At the centre of the site studied here lies a loop glycine, which has no side chain to shield its backbone from a binding partner. It belongs to HypA, a nickel metallochaperone of hydrogenase maturation, from Erythrobacteraceae. The binder is a nanobody. All structures, and all verdicts on whether binding rises, falls or holds steady, are computational predictions rather than measurements.

Target sequence: MHETGIVRGLVRHLDALAQDAGAIAIDRVHVSLGALSQFSPAHFREHFEEEIEGTIAQGAQLEIEEASDPADPDALHVVIRSVDLDIPDDAS

Starting nanobody: QVQLVETGGGLVQPGGSLRLSCTASGFTFSKKAMTWYRQAPGKQRELVAVILSPDGRTNYTDSVRGRFTISRDNTKNMVYLQMNSLKPEDTAVYYCNVLGGDSWGQGTQVTVSS

Computed backbone of the complex, before any changes:
Amino acid sequence: MHETGIVRGLVRHLDALAQDAGAIAIDRVHVSLGALSQFSPAHFREHFEEEIEGTIAQGAQLEIEEASDPADPDALHVVIRSVDLDIPDDAS
Amino acid sequence: QVQLVETGGGLVQPGGSLRLSCTASGFTFSKKAMTWYRQAPGKQRELVAVILSPDGRTNYTDSVRGRFTISRDNTKNMVYLQMNSLKPEDTAVYYCNVLGGDSWGQGTQVTVSS
Repeated sequence: MHETGIVRGLVRHLDALAQDAGAIAIDRVHVSLGALSQFSPAHFREHFEEEIEGTIAQGAQLEIEEASDPADPDALHVVIRSVDLDIPDDAS
Repeated sequence: QVQLVETGGGLVQPGGSLRLSCTASGFTFSKKAMTWYRQAPGKQRELVAVILSPDGRTNYTDSVRGRFTISRDNTKNMVYLQMNSLKPEDTAVYYCNVLGGDSWGQGTQVTVSS
């Protein structure tokens, strides 16, 4: 339940980023799972892939980084590090 | 397994129109964002249009915006591309797909020349 809300918020943010940039699709998303975020990569991927179905992020490659420092200011959070947008060029 | 069959291509003069069709199977069509891509000779395949699933929102590359319209019929598992005001630059093999999909059909050739 809490995990779904976090992922849903991230996907809404990704949609807004794509709209602001005029992108037609999202090719790659790089996230960092804070050391205290309580997500495993597999669990996050499962929720993320469910939430992007039908959206502009559908089919995006998901790169997941696990942060190891529990003293990091972002340790409790999932952070979007980067997004590759498809803005009608050959980004293969 | 995903299967995609594109039809409706042909030879047309500049300024003309074509309507492409795509029949899709092997997945829950109504839940997926669908796309059209094209590939001109010697170029990489490029995304042309997308239609999202929940709300039917569409988007297009700048080169086709205002001229092409993507649509879908979830009861028939079909995606369409209405292409108006065609230009020689639109000459390509056109492919439909699931957004982010890795299975491809044969495509349908669109040739715009005088």

Numbering runs sequentially along each chain, without an antibody scheme. The glycine is target G54, in a loop spanning E53 to Q58 that all three CDRs contact. Nearby, the nanobody meets target I24 on a strand and D15 on a helix. Each round alters the nanobody and is compared with the reference, the best design so far.

## Round 1: N59W

N59, in CDR2, hydrogen bonds to the backbone of target A23. With tryptophan in its place, the design ranks worse. No reliable binding geometry emerges, so the reason is uncertain, although the large indole may be hard to accommodate.

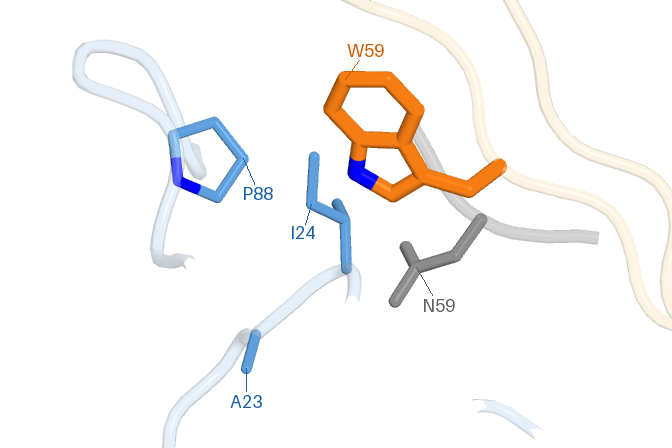
N59W beside target A23, I24 and P88, with the old side chain gray, the new one orange and target residues blue. These views use one predicted model apiece and draw its polar contacts as dashes; a bond that most other predictions lack is treated as absent in the text.

## Round 2: P54V

P54, in CDR2, has no persistent contact with the target. Valine is predicted to bind better, and P54V enters the reference. V54 packs against target G54 and T55, plausibly supplying a close fit that the rigid proline could not. Framework D62 also comes against target P88 and the similarly charged D90.

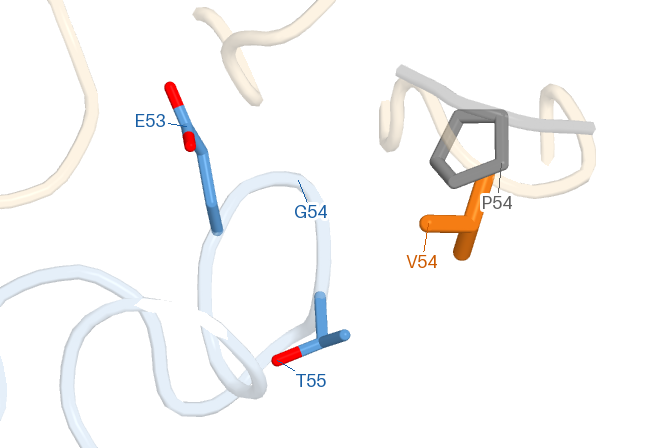
P54V with target E53, G54 and T55.

## Round 3: N59F

In the new reference, N59 rests on target I24 while still bonding to the backbone of target A23. The calculation favors phenylalanine, which is carried forward. The ring lies across target I24 and I56, and covering these hydrophobic residues probably outweighs the lost hydrogen bond. Nanobody V50, R57 and D62 lose their packing on target I24, Q19 and P88, respectively.

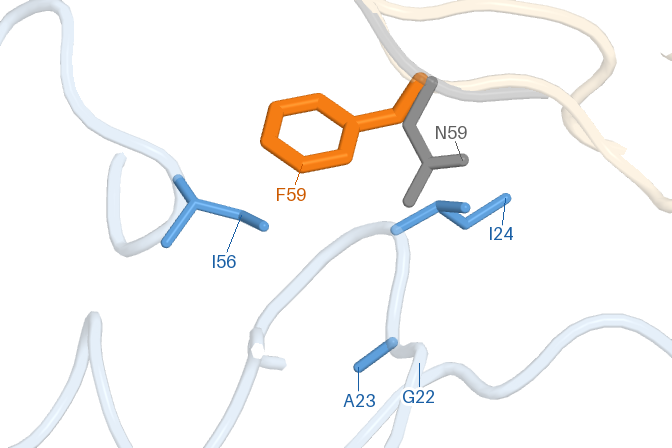
N59F with target G22, A23, I24 and I56.

## Round 4: L52S

L52, in CDR2, packs against target T55 and I56. Predicted binding is much weaker with serine. S52 hydrogen bonds to the backbone of target G54, but the leucine's packing is gone, and nanobody V54 and K31 also lose contacts with the loop. The leucine's nonpolar bulk appears to seat its neighbours as well as itself.

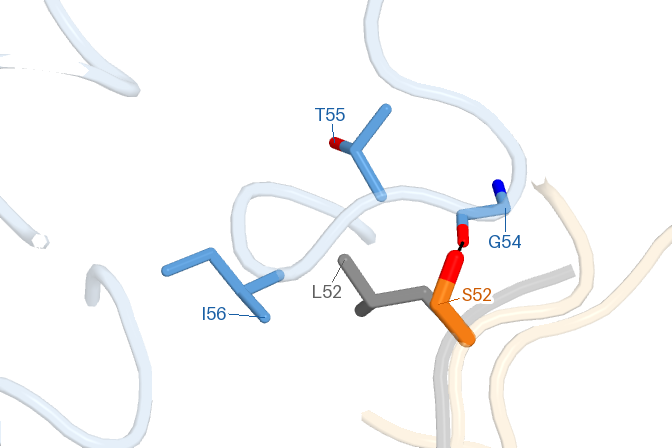
L52S with target G54, T55 and I56.

## Round 5: R57F

R57, in CDR2, forms a salt bridge with target D15. The phenylalanine variant is strongly disfavored by the calculation and cannot be placed on the target with confidence. An uncharged ring presumably offers the aspartate nothing to replace the guanidinium group.

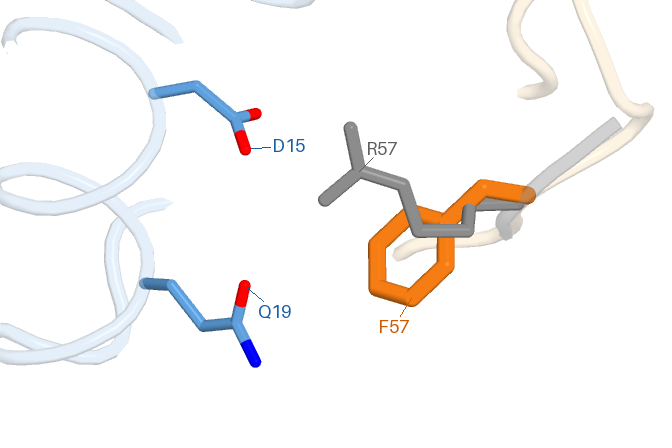
R57F laid onto the reference pose, with target D15 and Q19.

## Round 6: S53D

S53, in CDR2, shares a main-chain hydrogen bond with target G54. Aspartate ranks far worse, and the model settles on no dependable complex. A larger, charged side chain may fit poorly where the backbones meet, and nearby target E53 could add repulsion.

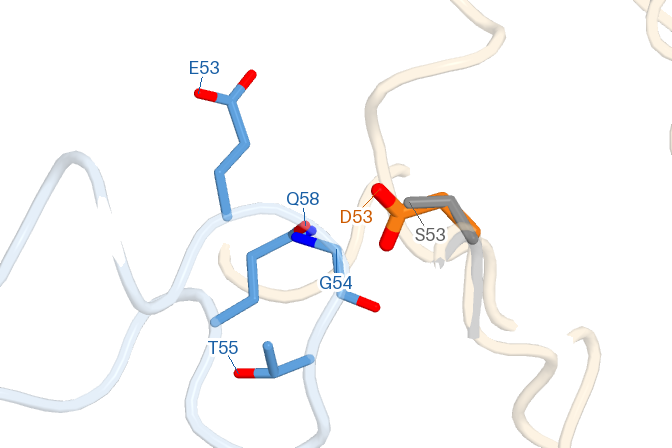
S53D laid onto the reference pose, with target E53, G54, T55 and Q58.

## Round 7: L99F

L99, in CDR3, packs against target I56 and Q58 and makes a backbone hydrogen bond to the latter. The phenylalanine variant is expected to be a much weaker binder. Its placement is unreliable, but a rigid ring may be too broad for this space.

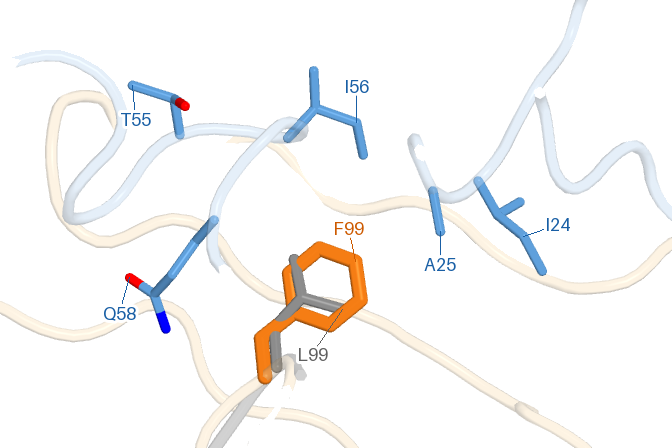
L99F with target I24, A25, T55, I56 and Q58.

## Round 8: S53G

Glycine removes the side chain of S53, whose contact with target G54 runs through the backbone. The design is predicted to bind worse. The hydrogen bond survives, and nanobody K32 even gains packing on target Q58, so the contacts do not explain the decline. Greater flexibility in CDR2 is one possibility.

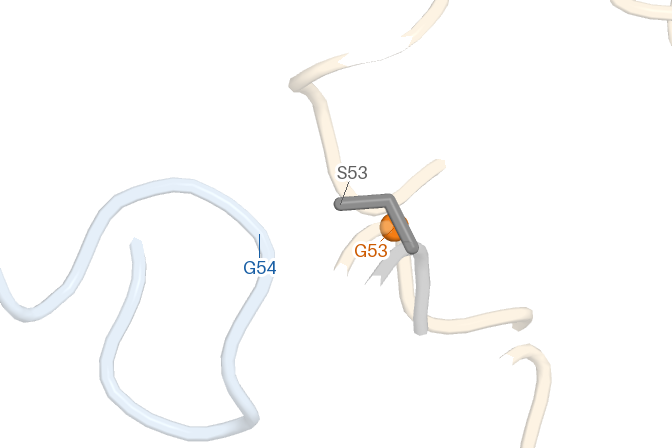
S53G with target G54.

## Round 9: S53R

The same serine, bonded to the backbone of target G54, now becomes arginine. Predicted binding is far weaker, and no credible arrangement is found. Since both charges fare badly and glycine also falls short, the position seems to need a side chain that is small but not absent.

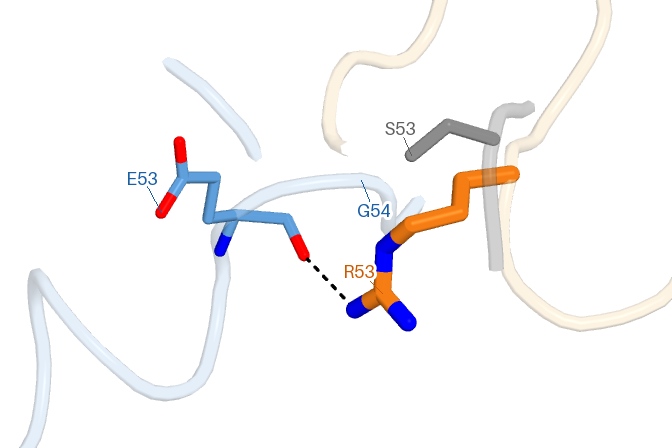
S53R with target E53 and G54.

## Round 10: V54I

Nanobody V54 packs on target G54 and T55 and, in the current reference, shares a backbone hydrogen bond with the glycine. Isoleucine ranks about the same, so valine stays. I54 keeps the packing without the hydrogen bond, suggesting that the packing matters more.

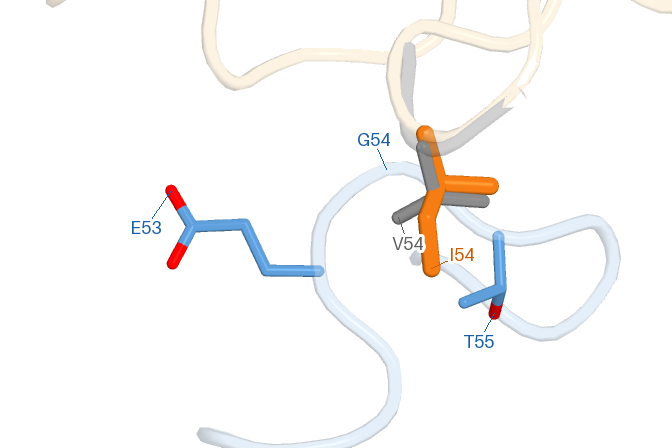
V54I with target E53, G54 and T55.

## Round 11: K31M

K31, in CDR1, lies against target E53 and bonds backbone to backbone with target G54. Methionine leaves predicted binding essentially unchanged and is not adopted. M31 retains only the backbone bond, so the lysine's charge and packing appear dispensable.

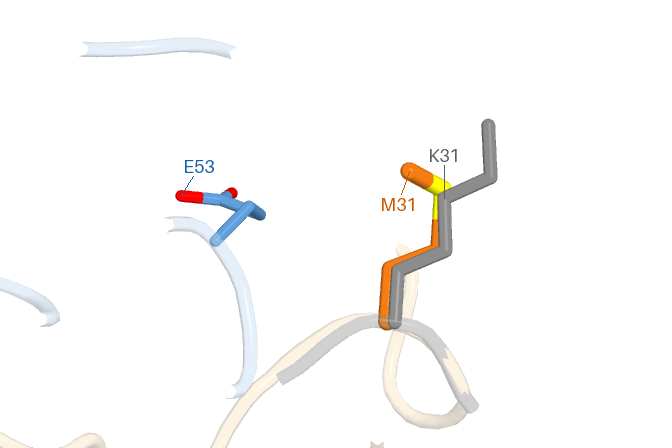
K31M with target E53.

## Round 12: F59S

F59 covers target I24 and I56. The calculation finds little difference with serine, and phenylalanine remains. S59 touches only I24, while nanobody V50 and R57 regain their packing on target I24 and Q19. These recovered contacts may compensate for the ring, so the gain in round 3 need not reflect a requirement for an aromatic residue.

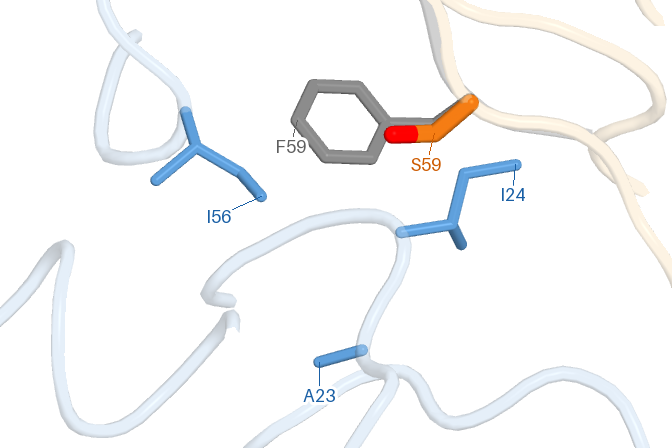
F59S with target A23, I24 and I56.

## Round 13: V54L

Leucine replaces nanobody V54, which packs on target G54 and T55 and bonds to the glycine's backbone. This substitution is disfavored by the calculation. L54 keeps the hydrogen bond but loses the packing, the reverse of isoleucine. Branching at the β-carbon, shared by valine and isoleucine, probably puts nonpolar bulk where the loop can meet it.

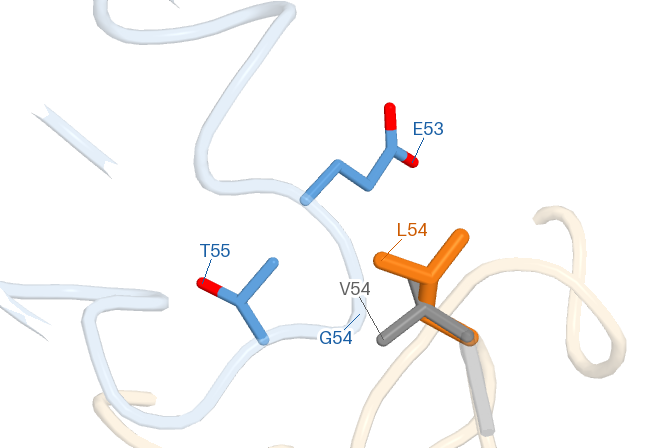
V54L with target E53, G54 and T55.

## Round 14: L99Q

L99, which contacts target I56 and Q58, becomes glutamine. The variant is expected to bind about as well, and the reference is unchanged. Q99 loses target I56 but keeps both packing and backbone bonding with Q58, while nanobody D62 regains target P88. A flexible polar chain seems to fit where a ring did not.

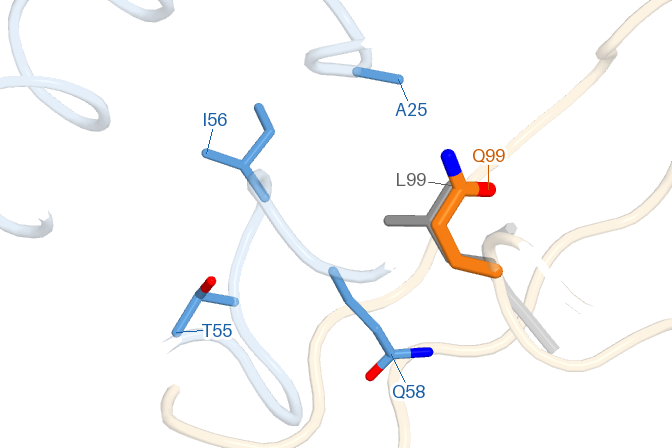
L99Q with target A25, T55, I56 and Q58.

## Round 15: V50L

V50, in CDR2, only grazes target I24. Leucine ranks worse. Although L50 reaches both target I24 and I56, nanobody K31 loses its packing on target E53, V54 loses its backbone bond to target G54, and D62 sits near the like charge of target D90. The added bulk may shift the nanobody on the loop.

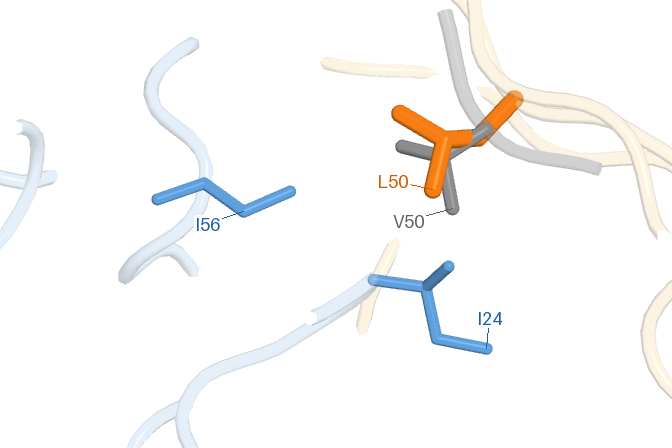
V50L with target I24 and I56.

## Round 16: K31R

Arginine replaces K31, which touches target E53 and bonds to the backbone of target G54. Predicted binding holds steady, and lysine is retained. R31 preserves both contacts and adds a salt bridge with target E53. As with methionine, the side chain seems to count for little, perhaps because nanobody K32 already pairs with that glutamate.

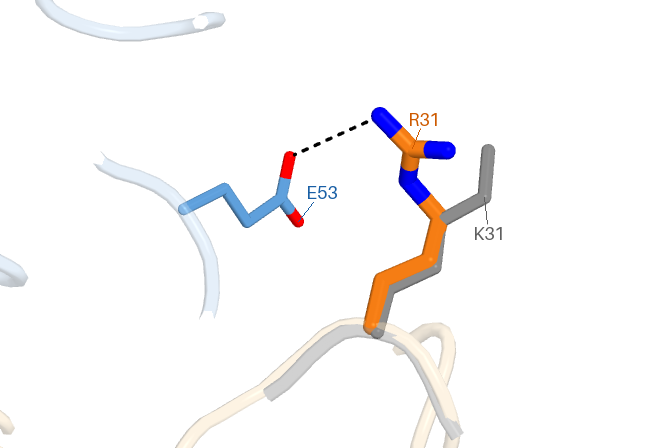
K31R with target E53.

## Round 17: L99M

Methionine replaces L99, which rests on target I56 and Q58. The variant is expected to be a stronger binder and becomes the reference. M99 keeps these contacts, including the backbone bond to Q58, and extends to target A25. It probably combines the flexibility of glutamine with the nonpolar character of leucine, without the breadth of phenylalanine.

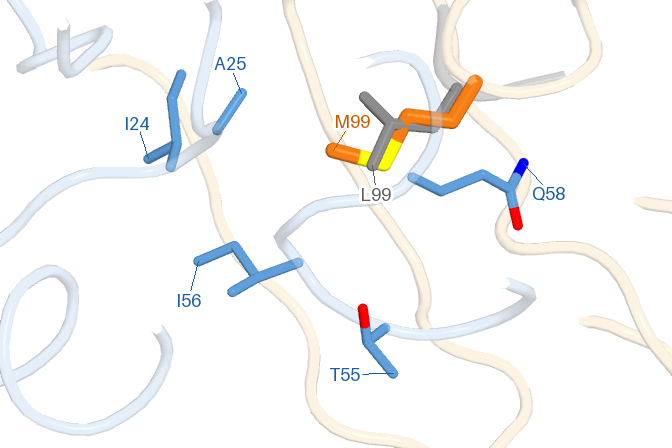
L99M with target I24, A25, T55, I56 and Q58.

## Round 18: T58A

Nanobody T58, in CDR2, makes no lasting contact with the target. Alanine is neither favored nor disfavored, and threonine stays. A58 is equally uninvolved, consistent with a side chain outside the interface.

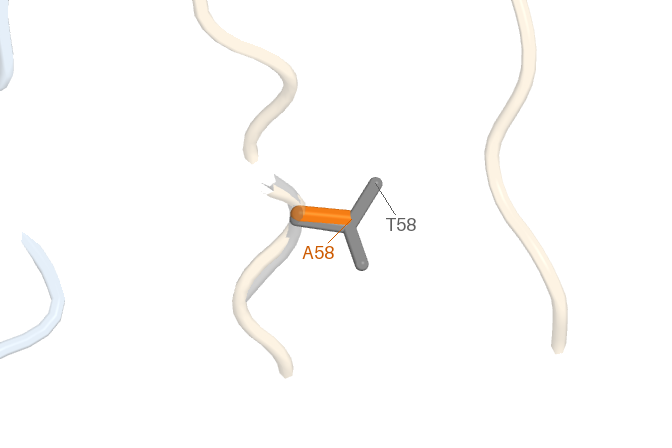
T58A, with no target residue close enough to be drawn.

## Round 19: R57K

Lysine replaces R57, the salt-bridge partner of target D15. The design is predicted to bind far worse. K57 holds no stable contact, and nanobody V54 loses its backbone bond to target G54. Positive charge alone appears insufficient: arginine's reach and capacity for paired hydrogen bonds probably explain why neither lysine nor phenylalanine can stand in.

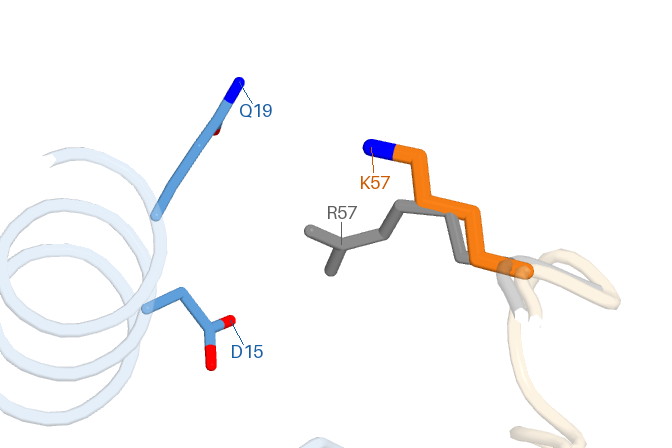
R57K with target D15 and Q19.

## The resulting design

The best design carries P54V/N59F/L99M. It ranks far better than the starting nanobody, and its predicted interface is of moderate confidence.

Final nanobody: QVQLVETGGGLVQPGGSLRLSCTASGFTFSKKAMTWYRQAPGKQRELVAVILSVDGRTFYTDSVRGRFTISRDNTKNMVYLQMNSLKPEDTAVYYCNVMGGDSWGQGTQVTVSS

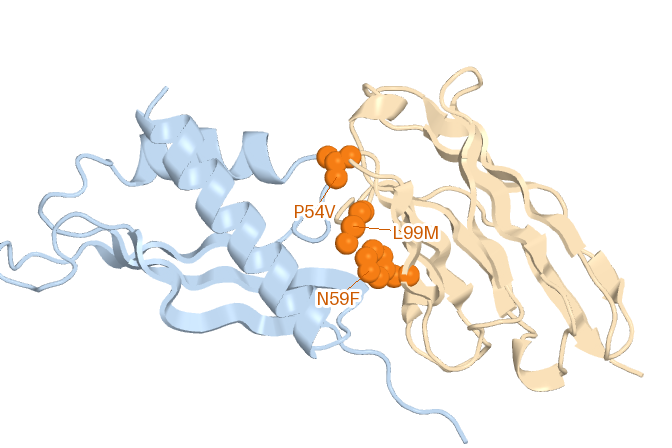
The final complex, with the target pale blue, the nanobody pale orange and side chains that differ from the start as orange spheres.

The predictions favor a binder that fits closely around the target's G54 loop. Nanobody K31, S53 and V54 bond to the glycine's backbone, A33 packs against it, and K32 pairs with target E53. The preferred side chains are leucine at nanobody position 52, serine at 53 and a β-branched hydrophobic residue at 54. Beyond the loop, target D15 calls for arginine at position 57.

Over the hydrophobic surface of target I24, A25 and I56, the predictions favor a slender, flexible methionine at nanobody position 99, valine over leucine at 50, and either phenylalanine or serine at 59. Positions 31 and 58 tolerate the substitutions tried. The changes to avoid are large rings that may crowd this surface (W59, F99), leucine at 54, charged residues or glycine at 53, and any trade of L52 or R57 for a residue that gives up their contacts.